The target is a STAS domain-containing protein from Micromonosporaceae, or possibly one domain of it, and the starting design is a 125-residue nanobody that grips it mainly through CDR3.

Target: MRTRDDGTIVLQPHGEVGLDAAVELRQTLVHLVRRVRPCRLVVDLAEVTSLDDINAGTLVAIVPVADEHGVAVFLDNSPAGVADLLCACGVPQQRLRPLPA

Starting design: QVQLVESGGGSVQAGGSLRLSCAASGSTSRIAIMGWFRQAPGKEREGVAALNTRDGSTYYANSVKGRFTVSLDNAKNTVYLQMNSLKPEDTALYYCAAVLVPPVLVLNPLIYFYWGQGTQVTVSA

Predicted complex (target, then binder):
């Protein structure tokens, strides 16, 4: 986890994000959204090789919760398979940002 | 914000019935799914039943299908869990929960971010 100069917090998970990570991911997101409350939280998915349904569901479901706390959540740089799963879980399209143009 | 308050728990003999209520308040128009979860001592919290507040769809764990019915009273923003043919295995602390986006995994507790305090259900042999 790192903080950019503008106060944006960036989470960058790596590799296979499976069920063994689900509790920690949820706890981290809740802490950031409800307590730390940066104006912007980026989950950078560039290095994720696989994402299970529970973790994908958590990433999508936290978005409207974060909005209630003034935290804009973005899911960045998703590989194609991960992006397809996030879309199937109902991610708002404006929160799913592709690789830079 | 959404607040959830459960009621209706208690003690009953096997084969009996109980009806749980969960009253929602606050930003209730944003709720997509309301769900019932339970946690027995020493076990993980598990999904029991859920209802999509927008289209009325219902979801049940296999262990409760045919015995439990979830329903919604829109006028009171209250979801009910009718529990019939209760078994000692149904003994648990029952929680109401809500999520603002209709998820694919409706009965998984990790995707719910609004929770009630729980109401105890005890089923004697």
């Amino acid at each position: 986890m790192r903080t950019r100069d503008d106060g944006t917090i960036v989470l960058q998970p790596h590799g296979e994000v499976g069920l063994d990570a689900a509790v920690e991911l949820r706890q981290t997101l809740v802490h950031l959204v409800r307590r730390v409350r940066p104006c912007r939280l980026v989950v950078d998915l560039a290095e994720v090789t696989s994402l299970d349904d529970i973790n994908a569901g958590t990433l999508v479901a936290i978005v409207p919760v974060a909005d209630e706390h003034g935290v804009a959540v973005f899911l960045d740089n998703s590989p194609a398979g991960v992006a397809d799963l996030l879309c199937a879980c109902g991610v708002p399209q404006q929160r799913l940002r592709p690789l830079p143009a | 914000q959404v607040q959830l308050v459960e009621s209706g728990g208690g003690s009953v003999q096997a084969g009996g019935s109980l009806r749980l209520s969960c009253a929602a308040s606050g930003s209730t128009s944003r709720i997509a799914i309301m769900g019932w979860f339970r946690q027995a001592p020493g076990k993980e919290r598990e999904g029991v039943a859920a209802l999509n507040t927008r289209d009325g769809s219902t979801y049940y764990a296999n262990s409760v299908k045919g015995r439990f019915t979830v329903s919604l009273d829109n006028a009171k923003n209250t979801v009910y869990l009718q529990m019939n043919s209760l078994k000692p295995e149904d003994t648990a602390l029952y929680y109401c929960a809500a999520v603002l986006v209709p998820p694919v995994l409706v009965l998984n507790p990790l995707i719910y971010f609004y929770w009630g305090q729980g109401t105890q259900v005890t089923v004697s042999a």

Residues are numbered sequentially along each chain, not by an antibody scheme. Every structure and binding effect here is computed, and none is measured.

CDR3 lies across a largely helical surface, covering the target's nonpolar I54, V60, A61, I62, P64 and V65 and hydrogen bonding through the backbone to its R26 and R34. From CDR1, the binder's R30 reaches the target's E68. This design is the current lead at the outset.

The first mutation is I111F, at a CDR3 residue resting on the target's G57. If it is made, the binder is predicted to bind far less strongly. No reliable pose emerges. Glycine lets a neighbor come very close to a helix, and a phenyl ring may be too bulky for that fit.

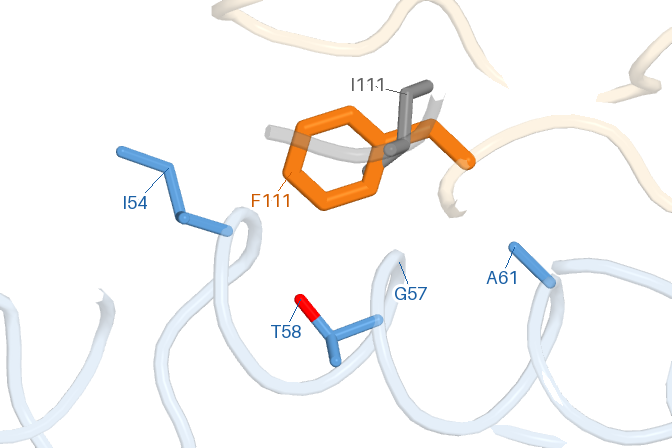
I111F near target I54, G57, T58 and A61, with the old side chain gray, the new one orange and target residues blue. Here and below, any dashes link polar atoms that lie close in one sampled model; a bond that most other predictions lack is treated as absent in the text.

F113Q changes a CDR3 ring that lies against the target's R26, V30, A61, I62 and V65, with a backbone hydrogen bond to R34. Should it be made, recognition is expected to deteriorate. The placement becomes uncertain, probably because a polar amide fills this mostly nonpolar hollow poorly.

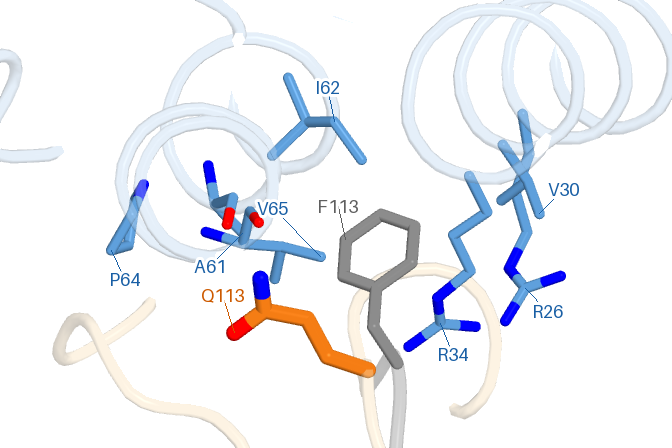
F113Q overlaid on the lead's pose, with target R26, V30, A61, I62 and V65.

R30D reverses the charge of the CDR1 residue that forms a salt bridge with the target's E68. The predicted effect is much weaker binding. The model finds no convincing complex, and repulsion between the new carboxylate and E68 is a plausible cause.

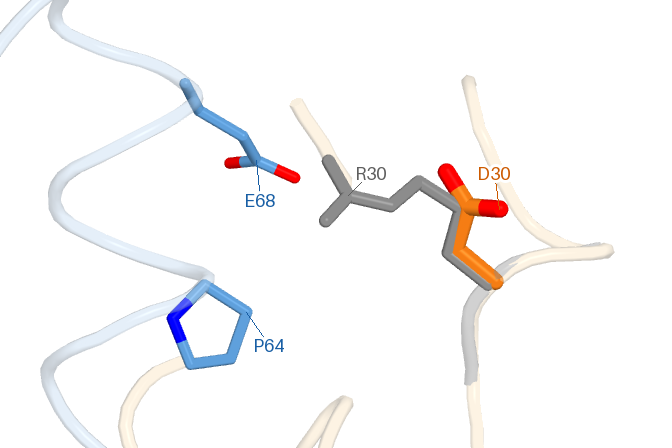
R30D overlaid on the lead's pose, with target P64 and E68.

Y114N replaces a CDR3 tyrosine that leans on the target's V65 and hydrogen bonds to E68. With this mutation, the binder is predicted to hold far less tightly. Its position is unresolved. Asparagine can hydrogen bond too, but probably lacks the reach and surface to serve both partners.

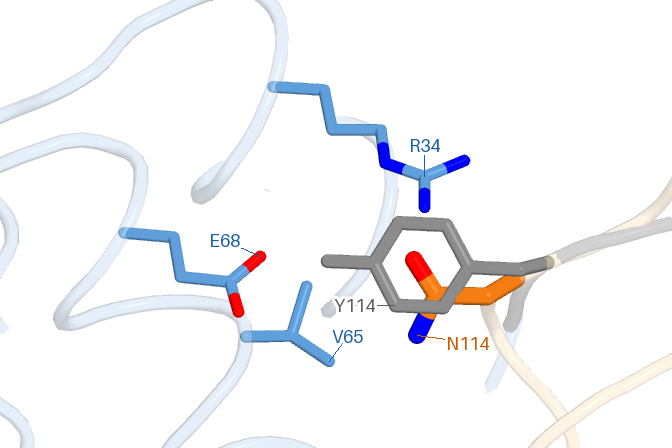
Y114N beside target R34, V65 and E68.

The next design combines L105E, where CDR3 meets the target's D53 and I54, with F113Q in the hollow around target V30 and I62. Should both be made, predicted recognition falls sharply. There is no dependable pose. The drop exceeds that of F113Q alone, suggesting that glutamate adds a penalty, perhaps by facing D53 with a like charge.

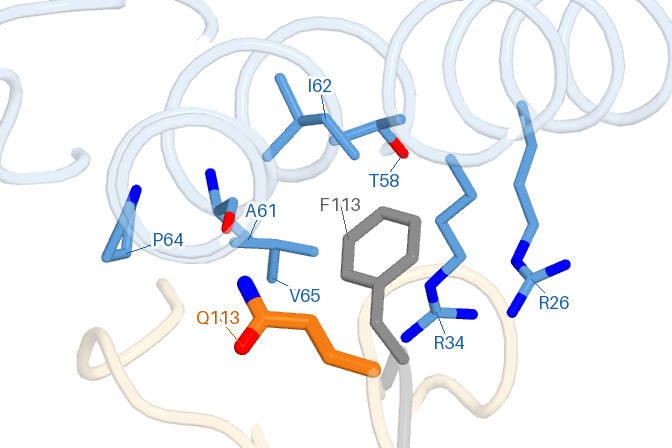
F113Q, from the design with L105E, overlaid on the lead's pose near target R26, A61, I62 and V65.

N108V alters a CDR3 residue touching the target's I54, while F113R puts a charged side chain in place of the ring in the hollow. The expected effect is that binding gets far weaker. The binder cannot be placed with confidence. Arginine seems ill suited to a nonpolar site flanked by target R26 and R34, though the two mutations cannot be separated.

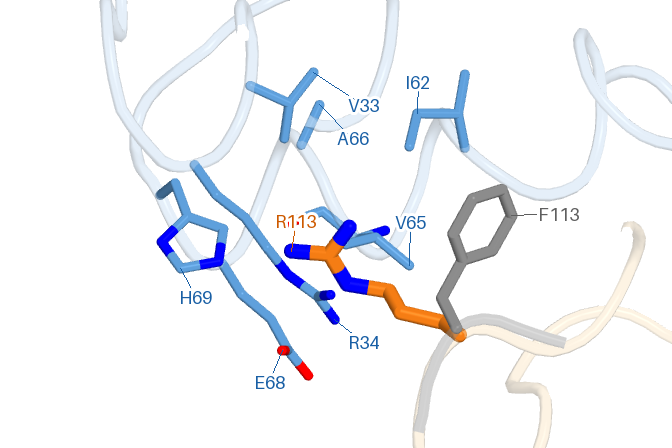
F113R, from the design with N108V, overlaid on the lead's pose near target R34, I62, V65 and E68.

V101F enlarges a CDR3 side chain seated against the target's V60 and P64. If the binder is changed this way, it is expected to bind much less strongly. No clear arrangement is found. Both residues are hydrophobic, so size or shape is the likelier problem.

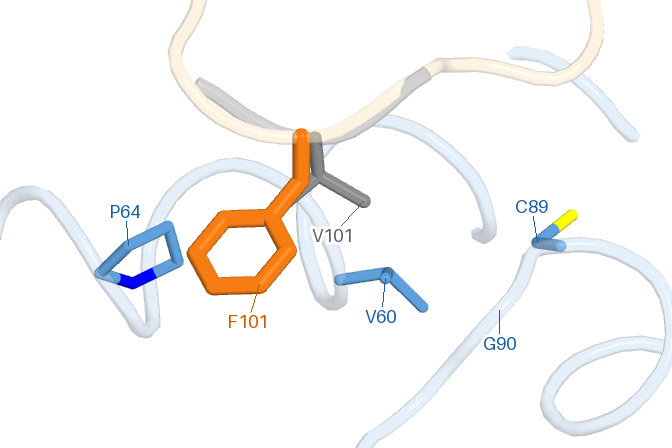
V101F overlaid on the lead's pose, with target V60, P64, C89 and G90.

L110E affects a CDR3 leucine that contacts the target's R26 and I54 and makes a backbone hydrogen bond to R26. Should it be made, modelled recognition deteriorates greatly. The docking is uncertain. Glutamate might pair with R26, but that apparently does not repay losing nonpolar contact and partly burying a charge.

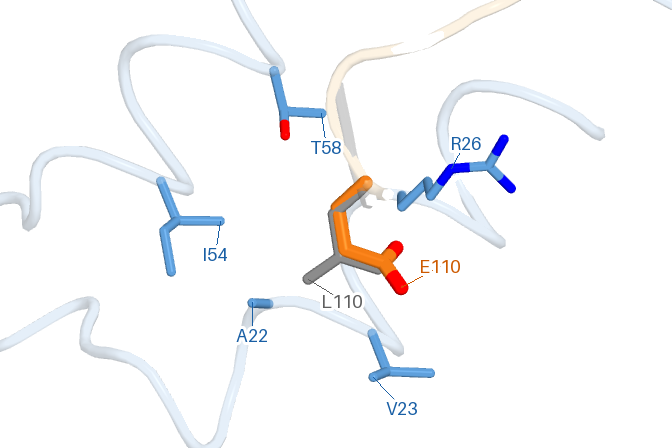
L110E overlaid on the lead's pose, with target A22, V23, R26 and I54.

V99L lengthens a CDR3 residue that only grazes the target's A61. The predicted effect is stronger binding, and this design becomes the current lead. Leucine also just brushes A61, so the contacts do not explain the gain. It may help support the loop.

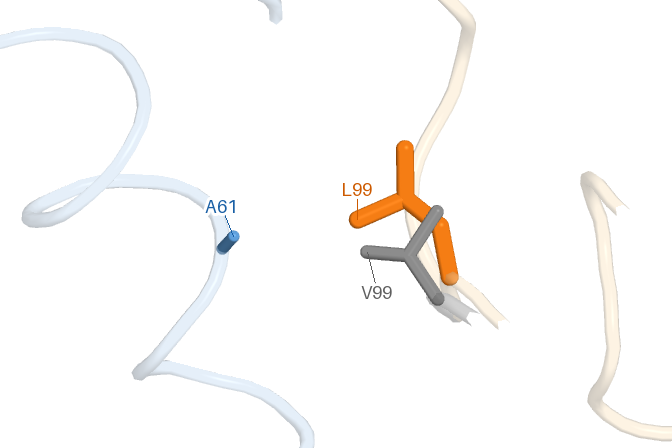
V99L beside target A61.

V104T swaps a methyl for a hydroxyl where CDR3 rests on the target's C89. With it, the current lead is predicted to bind far less strongly. The pose is no longer well defined. Since threonine and valine are nearly the same shape, added polarity is the probable cause.

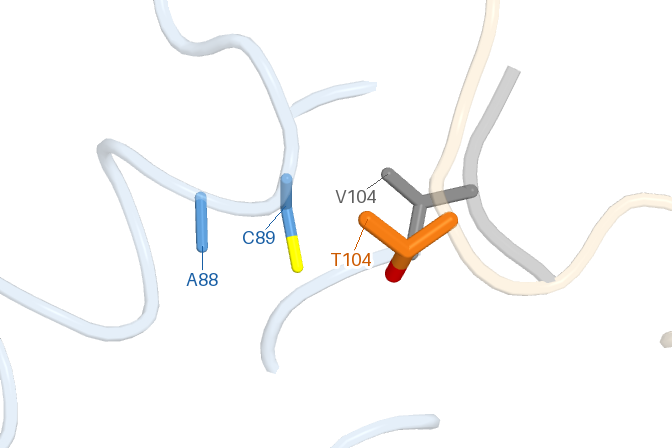
V104T overlaid on the lead's pose, with target A88 and C89.

L100V shortens a CDR3 contact with the target's P64, and the accompanying Y112W enlarges a residue whose backbone bonds to target R26. Should the pair be introduced, recognition is expected to suffer badly. No trustworthy complex results. Lost reach, added bulk or both could be responsible.

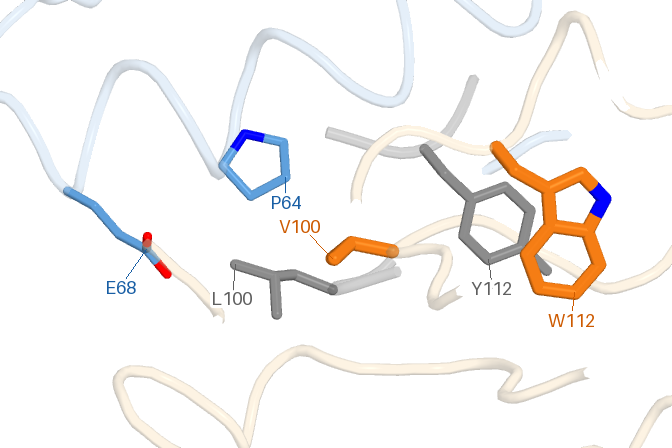
L100V and Y112W near target P64 and E68.

F113S leaves only a small polar group in place of the ring that spans the target's R26, V30, A61, I62 and V65. The computed effect is much weaker binding. The model settles on no firm placement. As with glutamine and arginine, the hollow presumably misses its broad hydrophobic filling.

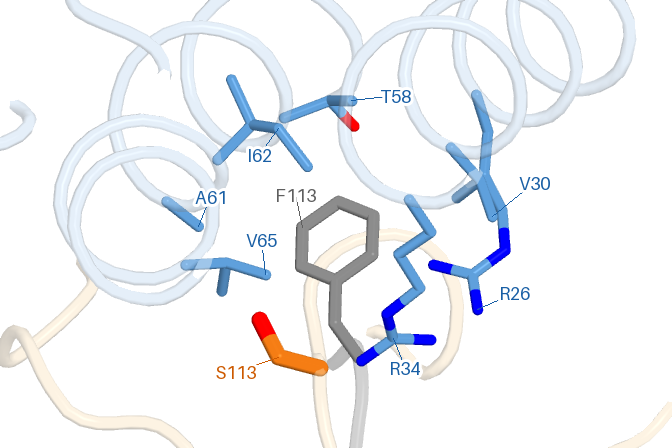
F113S overlaid on the lead's pose, with target R26, V30, A61, I62 and V65.

Two CDR3 mutations come together: P102T, in marginal contact with the target's C89, and L110F, at the leucine that touches target I54 and bonds to R26. If both are made, the binder is predicted to bind more strongly, and both pass into the current lead. T102 remains marginal. F110 keeps the backbone bond and spreads over target A22, V23, R26 and I54, while the binder's N108 loses its contact with I54. The wider nonpolar coverage is an attractive explanation, but neither mutation is tested alone.

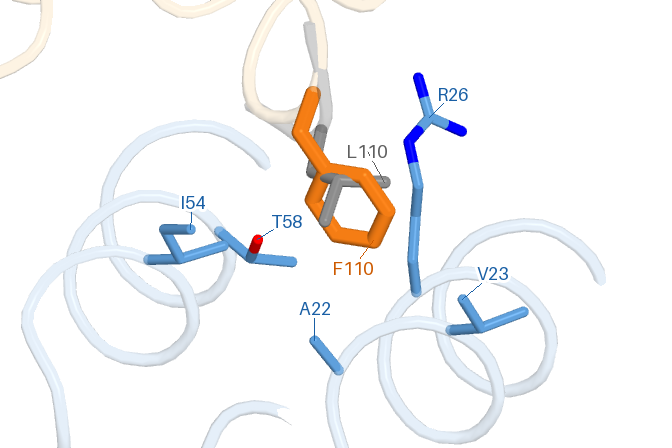
L110F, from the design with P102T, among target A22, V23, R26 and I54.

R30S removes a CDR1 charge that, in the current lead, only skims the target's P64 and E68. Should it be made, predicted recognition continues about unaltered, and the lead keeps its arginine. Serine stays in faint contact with E68. This suggests that the positive charge is dispensable here, and that R30D lost ground mainly by adding a negative one, although it was tried in an earlier design.

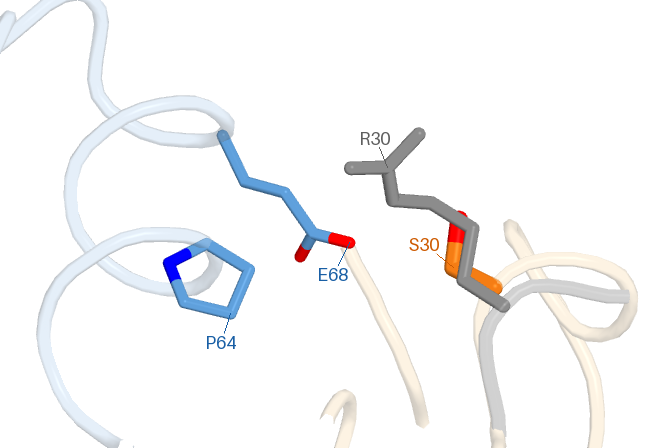
R30S beside target P64 and E68.

P103S replaces a CDR3 proline at the fringe of the target's C89. The expected effect is that binding gets stronger, and the mutation joins the current lead. Serine makes just as little contact, so the interface offers no direct explanation. Releasing proline's backbone constraint may let the loop settle better.

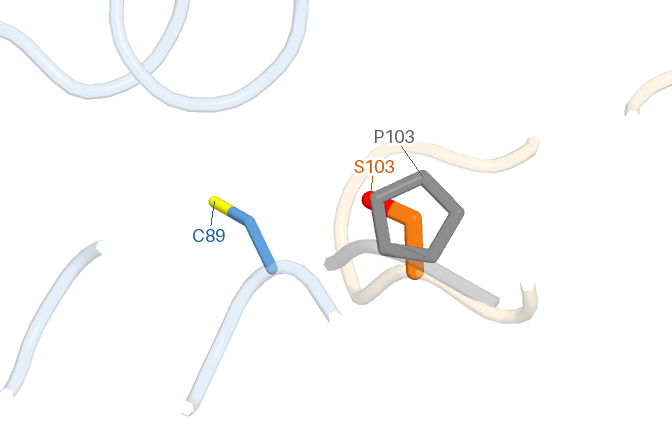
P103S beside target C89.

Y112L changes the CDR3 residue held to the target's R26 by a backbone hydrogen bond. If the lead is mutated this way, it is expected to bind far less strongly. Its pose becomes unreliable. Leucine has the same backbone, so that bond does not explain the loss. The tyrosine side chain may help shape the loop.

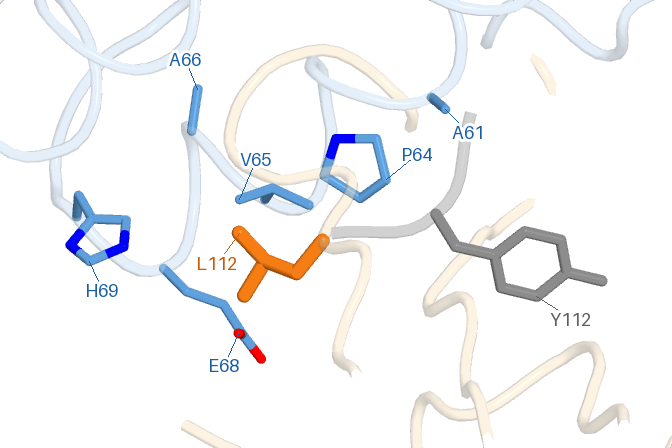
Y112L overlaid on the lead's pose, with target A61, P64, V65 and E68.

L105G removes the CDR3 side chain lying on the target's D53 and I54. Should it be made, modelled recognition deteriorates sharply. Glycine keeps no stable contact with the target. The binder's S103 gains a hydrogen bond to the backbone of target C89, but its S27 loses one to target E68, and its V101 leaves target V60. Lost packing and a looser loop probably disturb the wider fit.

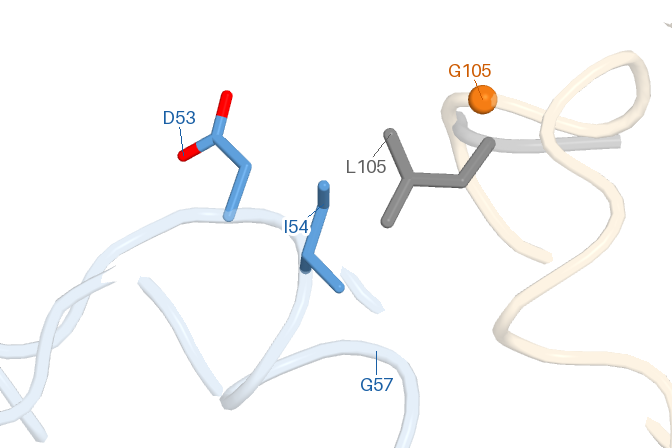
L105G near target D53, I54 and G57.

The best design carries V99L, P102T, P103S and L110F. It is predicted to bind far better than the start, with a confidently modelled interface.

Final design: QVQLVESGGGSVQAGGSLRLSCAASGSTSRIAIMGWFRQAPGKEREGVAALNTRDGSTYYANSVKGRFTVSLDNAKNTVYLQMNSLKPEDTALYYCAALLVTSVLVLNPFIYFYWGQGTQVTVSA

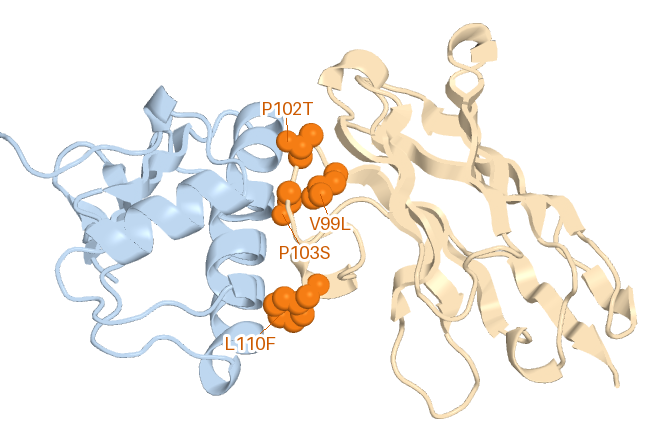
The final complex, with the target pale blue, the binder pale orange and side chains that differ from the start as orange spheres.

For this target, the predictions favor a closely fitted, hydrophobic CDR3. The binder's F113 fills the hollow between target R26, V30, A61, I62 and V65, and F110 covers target A22, V23, R26 and I54. Aliphatic side chains of modest size suit binder V101, V104, L105 and I111, although V104 is not a firm contact in the final model. Tyrosine is favored at binder 112, and at 114, where it reaches target V65 and E68. The backbone hydrogen bonds to target R26 and R34 persist, as does the contact of binder L100 with target P64.

At the rim, the final model has binder Q1 bonding to target H69, and binder S27 and R30 engaging target E68, though serine serves about as well at 30. The computed gains all involve positions with little direct contact: L99, S103 and, alongside F110, T102. The predictions argue against acidic residues at binder 30, 105 and 110, polar ones at 104 and 113, phenylalanine at 101 and 111, and smaller side chains at 105, 112 and 114.